Target, a GGDEF domain-containing protein from Burkholderiales: MPSIQEAVRRLWQPRKSLFWLALGFNALSSFMVGFIHVNDPPTGIRLVVSLFALTNSLIGWWLTVRLWRESGPKSST

Starting design, a 70-residue minibinder: SPEEKAAYKARVRKNVAEVEKQISILNELFRKAFEAPELSKEDKKEIRKFKRIFEKGTKLFFKAVAADLA

Predicted starting complex, target first:
């Protein structure tokens, strides 16, 4: 498993549109989880917000994995 | 209780405003991604799929919150 420092270094690709999308989706997912914790919404809203957060997190994760794979071949000199 | 309901609605409105900012940022990022020359047509097709899912999710979120705040 890579260290947190190594993972950040490898994933830091601010020139790529996918980097910013991945960051944006993961940030929104985190906001949605925070929304649940701060507001303690009724069950219906909690379910909708949780599903939205999960969906955004999955998209963010898919983009992050892609960024990871794209950076791997370059690290092999 | 009426006080708890009012406090809840105030918290939700504040946090929804922040969510709207994050959604606006993501919409701009999608626009930039569709214009990015480094992305292939296949990549842009995948991103369009994500945007479609994201738009459906945002509509559902706001619909649910609007009903809750009514």
């Amino acid at each position: 498993m890579p260290s947190i420092q190594e993972a950040v270094r490898r994933l830091w690709q601010p020139r790529k549109s996918l980097f910013w999308l991945a960051l944006g989706f993961n940030a929104l997912s985190s906001f949605m989880v925070g929304f649940i914790h701060v507001n303690d919404p009724p069950t219906g809203i909690r379910l909708v917000v949780s599903l939205f957060a999960l969906t955004n997190s999955l998209i963010g994760w898919w983009l992050t994995v892609r960024l990871w794979r794209e950076s791997g071949p370059k690290s092999s000199t | 209780s009426p006080e708890e309901k009012a406090a809840y609605k105030a918290r939700v409105r504040k946090n929804v405003a922040e969510v709207e900012k994050q959604i606006s940022i993501l919409n701009e990022l999608f626009r930039k991604a569709f214009e990015a020359p480094e992305l292939s047509k296949e990549d842009k097709k995948e991103i369009r799929k994500f945007k479609r899912i994201f738009e459906k999710g945002t509509k559902l979120f706001f619909k649910a919150v609007a009903a809750d705040l009514a």

The site was a largely helical, hydrophobic surface. The binder's first helix lay along target L21, F25, L28, F31, M32 and F35, while its second covered target I45, V48, F52, I59 and W62. Polar contacts lay toward the ends: binder N15 hydrogen-bonded to target N39, E38 in the binder's connecting loop hydrogen-bonded to target S17, and binder D43 formed a salt bridge with target R66.

All structures and outcomes were computed rather than measured, with each effect judged by comparing predicted interfaces. Each mutant was built on and ranked against the best design so far, called the reference. Swaps always refer to the binder.

## Mutant 1: along the second helix

D43Q, I47S, L60M and D68I together ranked far worse than the starting design. Q43 lost the salt bridge to target R66, although binder E46 took it over. S47 traded packing against target L18 and L21 for a hydrogen bond to target S17, probably a poor exchange for covering two leucines. M60 reached target F52, and I68 kept the contact with target I45.

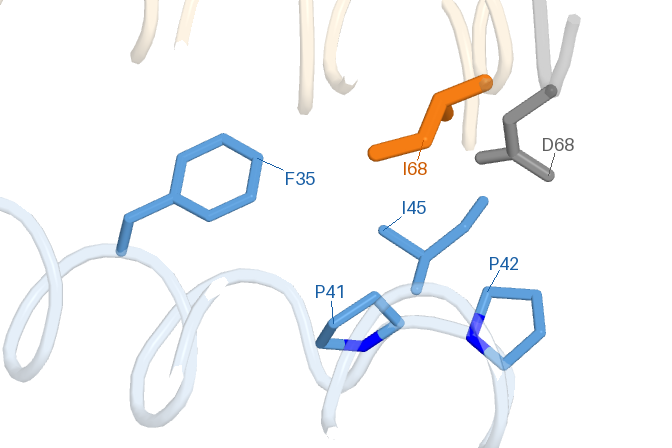
D68I near target F35, P41 and I45, with the old side chain gray, the new one orange and target residues blue. Each close-up shows one of several predicted models, with close polar atoms joined by dashes; the description keeps to bonds found in a majority of the models.

## Mutant 2: first helix and loop

With V19Y and E38Q, predicted binding was weaker. V19 had touched target M32, and the larger tyrosine added target L28, F31 and F52. Q38, however, lost both of the glutamate's hydrogen bonds to target S17, and binder N15 lost its bond to target N39. The extra packing apparently did not repay these polar losses.

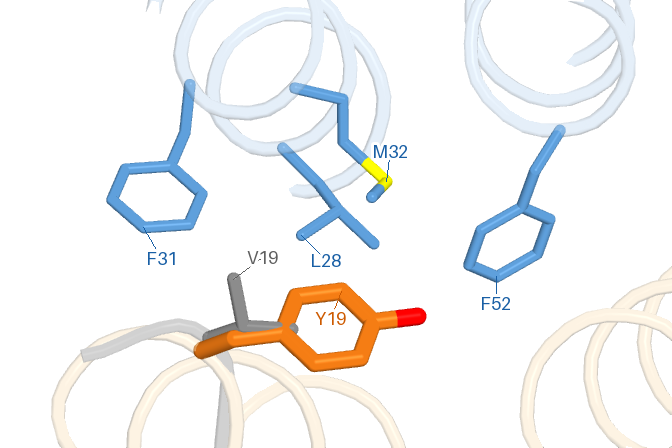
V19Y among target L28, F31, M32 and F52.

## Mutant 3: neighboring helical turns

V19S with Q22F was predicted to be helpful, and this mutant became the reference. In the first helix, Q22 had rested on target F31, whereas F22 covered target A27, L28 and F31. S19 gave up valine's packing on target M32 and only grazed the surface. An aromatic ring suits such a nonpolar patch, making F22 the likelier contributor, though neither swap was tested alone.

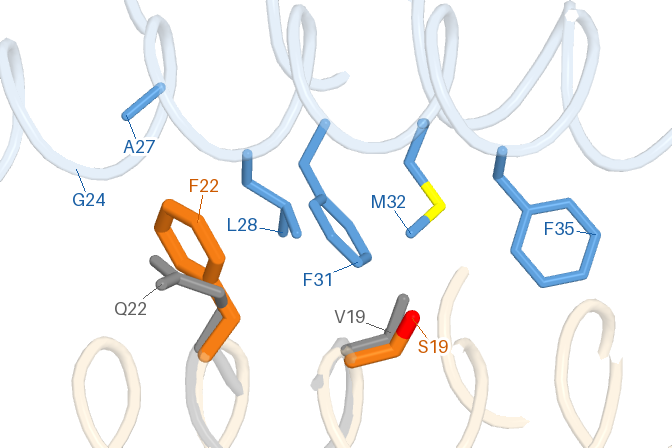
Q22F and V19S beside target A27, L28, F31, M32 and F35.

## Mutant 4: positions 19, 26, 29 and 38

The mutant carrying S19W, L26Y, L29M and E38S was expected to be a much weaker binder. It could not be placed reliably on the target, so its contacts were unknown. In the reference, binder L26 had packed against target G24, F25 and L28, L29 against target W20 and L21, and E38 had bonded to the backbone of target S17. Crowding by the larger rings or loss of that bond may have contributed.

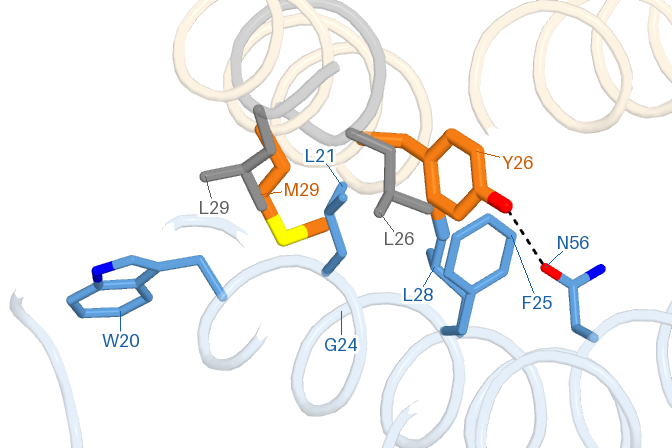
L26Y and L29M with target W20, L21, G24, F25 and L28.

## Mutant 5: positions 8, 26, 30 and 36

Y8S, L26V, F30Q and A36L also ranked far worse, and the binder's placement was again uncertain. Three swaps shrank a packing residue or made it polar: Y8 had lain on target N39, P41 and P42, L26 around target F25, and F30 on target L21 and F25. A36 had only brushed target S17. Lost nonpolar surface was a plausible cause.

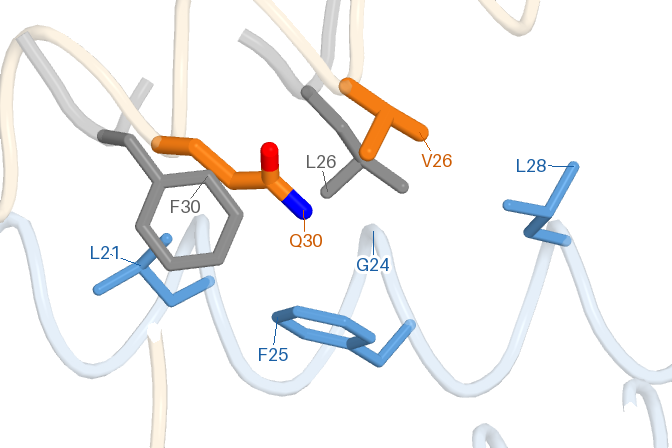
L26V and F30Q near target L21, G24, F25 and L28.

## Mutant 6: two first-helix positions

N15I and F22M were predicted to be harmless but brought no gain, so neither was kept. M22 touched the same target residues as the ring had, A27, L28 and F31, suggesting that a flexible hydrophobic chain could serve here. I15 lost the hydrogen bond to target N39 but stayed on target F35 and added F31.

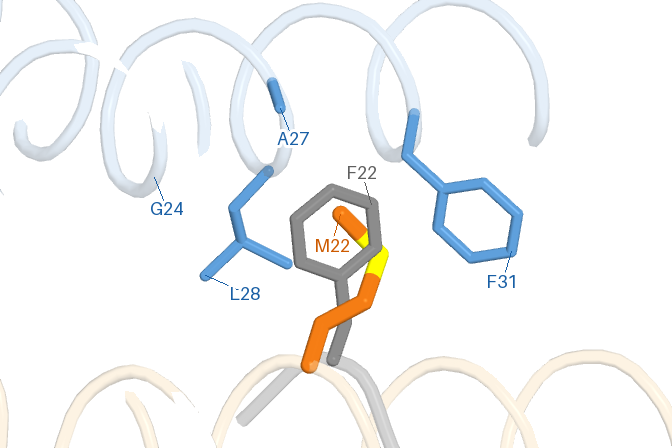
F22M against target G24, A27, L28 and F31.

## Mutant 7: across both helices

Predicted binding was stronger with S19V, L26D, D43E and F54H, and all four were carried forward. The binder shifted on the target. D26 kept only target L28 from leucine's packing partners but gained a hydrogen bond to target N56. H54 held on to target F52 while releasing F25 and L28. The restored V19 now packed against target F35 and V49, and E43 kept the salt bridge to target R66 while reaching W62.

Putting polar groups into a hydrophobic interface is usually costly. Here a hydrogen-bond partner and a different seating may have offset that cost, but no single swap could be credited.

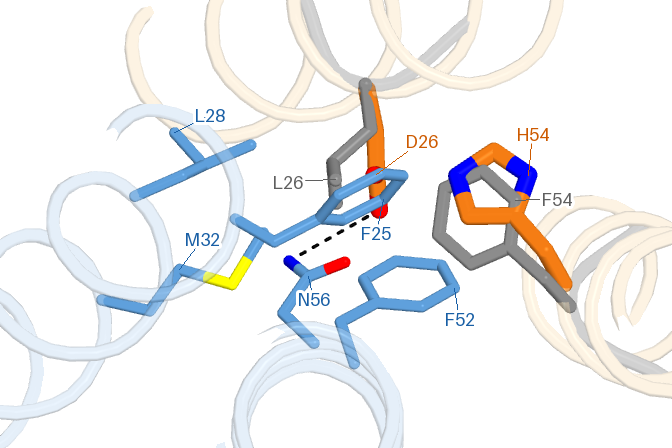
L26D and F54H with target F25, L28, F52 and N56, the old binder laid onto the new pose.

## Mutant 8: two second-helix positions

H54V and A64W left predicted binding about the same, and the reference stood. V54 retained the histidine's contact with target F52 and added T55, so the imidazole ring seemed dispensable. W64, for all its bulk, packed only against target G44, as alanine had.

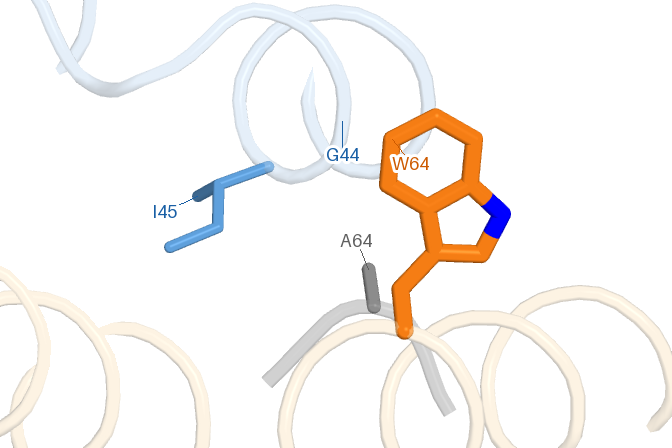
A64W beside target G44 and I45.

## Mutant 9: positions 15, 23, 38 and 57

The combination of N15I, I23N, E38L and G57P was predicted to be very harmful. L38 still touched target S17 but lost the hydrogen bonds to target S17 and R66. N23 put a polar amide against target F52 in place of isoleucine. P57 reached target L51, but proline lacks a backbone NH and may have strained the second helix. I15 added target P41 and I45 without rescuing the set.

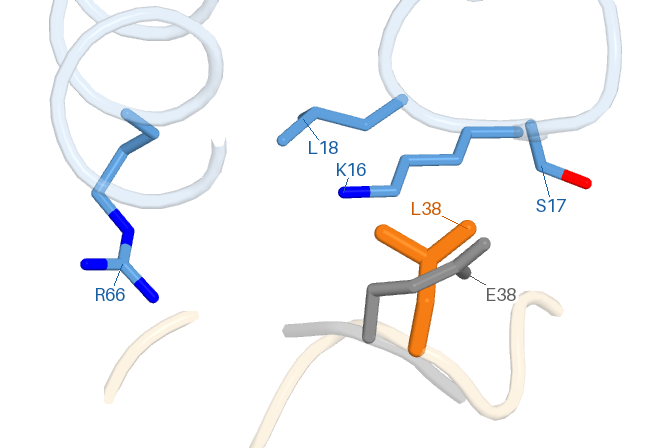
E38L near target K16, S17, L18 and R66.

## Mutant 10: positions 19, 30, 39 and 53

V19I, F30Y, L39Y and I53V made predicted binding much weaker. Previously, V19 had met target F35 and V49, F30 target F25 and I59, and I53 target L51, while loop residue L39 made only glancing contact. Three of the swaps were chemically conservative, and without a dependable new pose the contacts could not explain the drop.

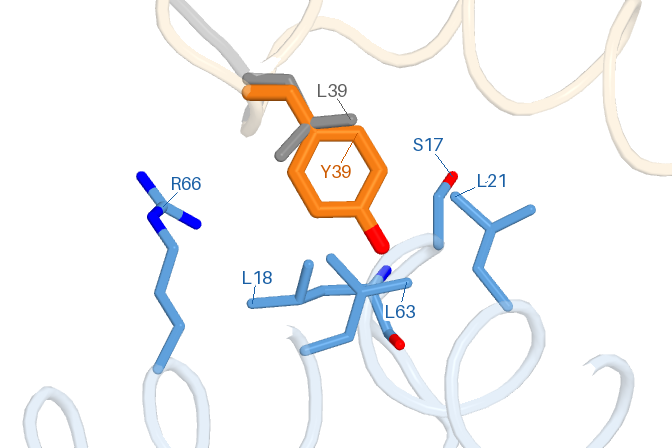
L39Y near target L18, L21, L63 and R66, the mutant laid onto the earlier design's pose.

## Mutant 11: positions 22, 26, 64 and 68

F22I, D26E, A64S and D68A ranked far worse than the reference. I22 kept target L28 and F31 but no longer reached M32 and F35. E26, one methylene longer than aspartate, bonded to the backbone of target F25 instead of target N56, so keeping the charge did not keep the partner. S64 lost packing on target G44, and position 68 remained marginal.

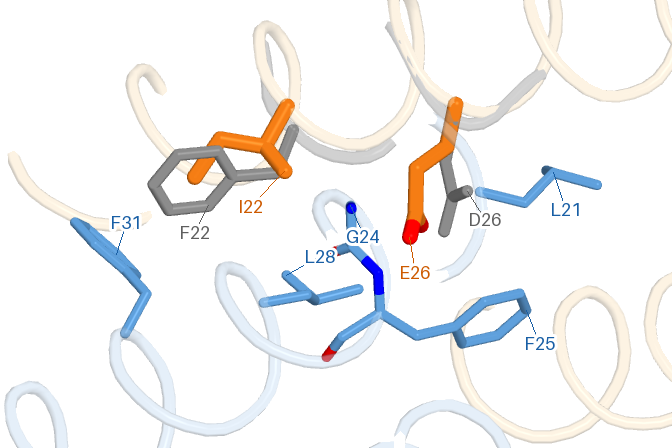
F22I and D26E with target F25, L28 and F31, the old binder laid onto the new pose.

## Mutant 12: positions 19, 30, 36 and 53

A much weaker binder was expected from V19A, F30N, A36I and I53Q. A19 lost target V49, N30 lost target I59, and Q53 left target L51 without finding a steady partner. I36 gained packing on target S17 and L21, but nearby binder E38 lost its hold on S17. Thinner hydrophobic packing and a disturbed loop probably both mattered.

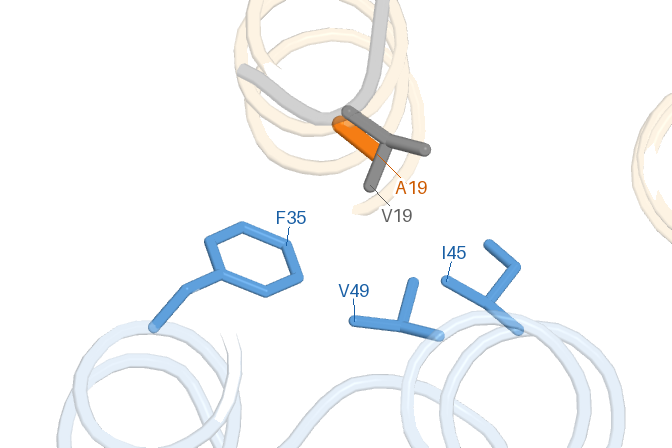
V19A beside target F35, I45 and V49.

## Mutant 13: positions 26, 39, 54 and 61

D26L, L39S, H54F and F61I were predicted to be strongly harmful. Two swaps restored starting residues, and the binder shifted, with L26 and F54 recovering their original contacts around target F25 and L28. The hydrogen bond to target N56 disappeared. S39 made no lasting contact, and I61 exchanged target I45 for V49 and F52. This suggested that positions 26 and 54 helped set the pose, although the other swaps may have shared in the loss.

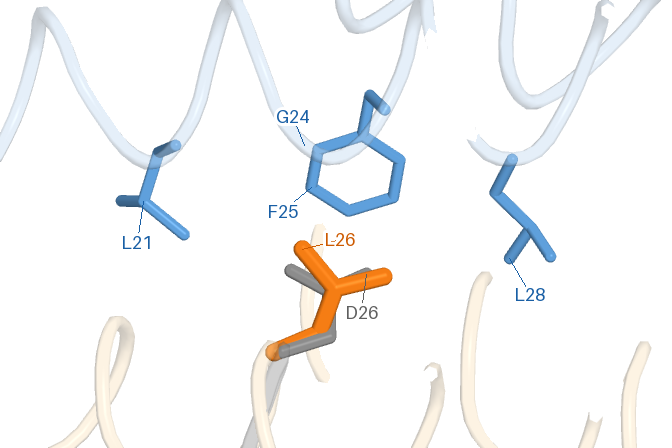
D26L with target L21, G24, F25 and L28, the old binder laid onto the new pose.

## Mutant 14: positions 23, 26, 30 and 60

Predicted binding was far weaker after I23Y, D26F, F30M and L60G. The pose moved here too. Y23 left target F52 for L28, F31 and M32, while binder F26 packed on target A27 and L28 without the bond to N56. M30 lost target I59, and G60 hardly touched the target. The new aromatic contacts apparently could not replace the arrangement they displaced.

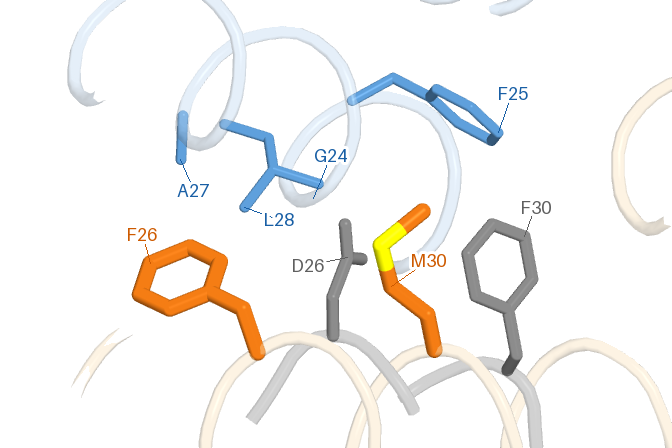
D26F and F30M near target G24, F25, A27 and L28, the old binder laid onto the new pose.

## Mutant 15: positions 15, 30, 46 and 60

N15I, F30V, E46Y and L60F ranked worse. I15 extended from target F35 to P41 and I45, and F60 packed against target G44 and V48, where leucine had only skimmed V48. Y46 stayed at the fringe of target W62. The shorter V30 kept target F25 but lost I59, which, with altered bonding between binder E38 and target S17, may have outweighed the gains.

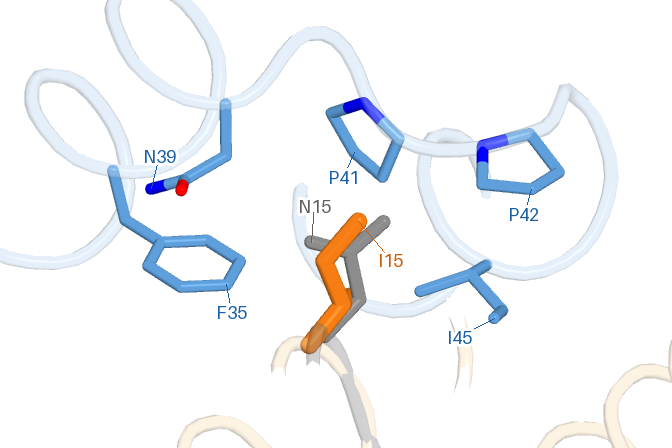
N15I among target F35, N39, P41 and I45.

## Mutant 16: positions 15, 47, 57 and 64

With N15Q, I47L, G57L and A64T, the design was expected to be a stronger binder, and all four swaps were kept. N15 had touched only target F35 in this pose, whereas the longer Q15 also reached target N39 and P41 and hydrogen-bonded to the N39 backbone. L57 packed against target L51 and F52, which glycine had scarcely touched, and leucine also favors a helix. T64 added target I45 to G44, and L47 stayed on target W62. The gain may have been shared among these changes.

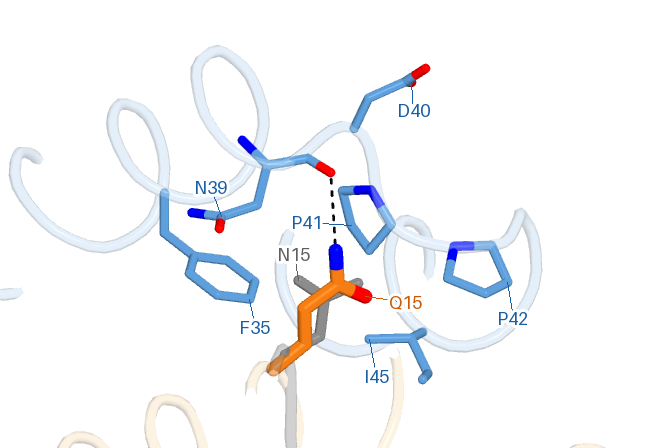
N15Q beside target F35, N39, D40 and P41.

## What the predictions favor

Mutant 16 was the best design overall and ranked far better than the start: SPEEKAAYKARVRKQVAEVEKFISIDNELFRKAFEAPELSKEEKKELRKFKRIHEKLTKLFFKTVAADLA

It carried N15Q, Q22F, L26D, D43E, I47L, F54H, G57L and A64T, with position 19 back at valine. Its interface was predicted with confidence.

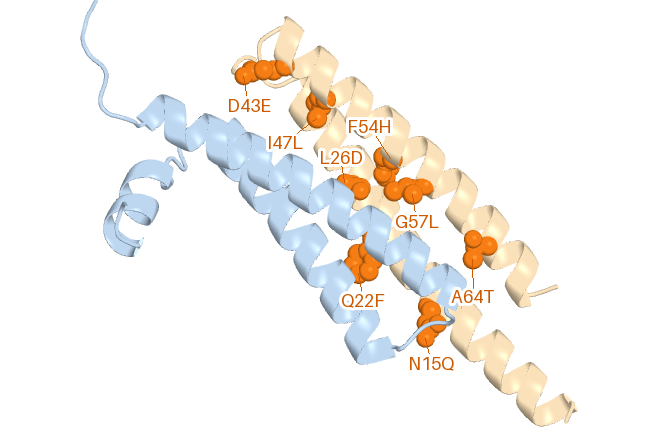
The final complex, with the target pale blue, the binder pale orange and side chains that differ from the start as orange spheres.

Because every mutant combined swaps, preferences at single positions remain inferences. The predictions favored a hydrophobic face on the binder's first helix: V19 against target F35 and V49, a large side chain such as F22 across target L28, F31, M32 and F35, I23 on target F52, and F30 bridging target F25 and I59. On the second helix, F50 covered target L58 and I59, L57 target L51 and F52, and F61 target I45 and V48. Binder positions 54 and 64 accepted more varied side chains.

Polar residues were favored where they reached a partner: Q15 to the backbone of target N39, the short D26 to target N56, E38 to the backbone of target S17, and an acid at 43 to target R66.

The predictions argued against replacing binder F30, E38 or, once it was in place, D26, since every mutant that did so ranked worse. They also gave no support to a proline within the second helix, or to adding bulk at the expense of established hydrogen bonds.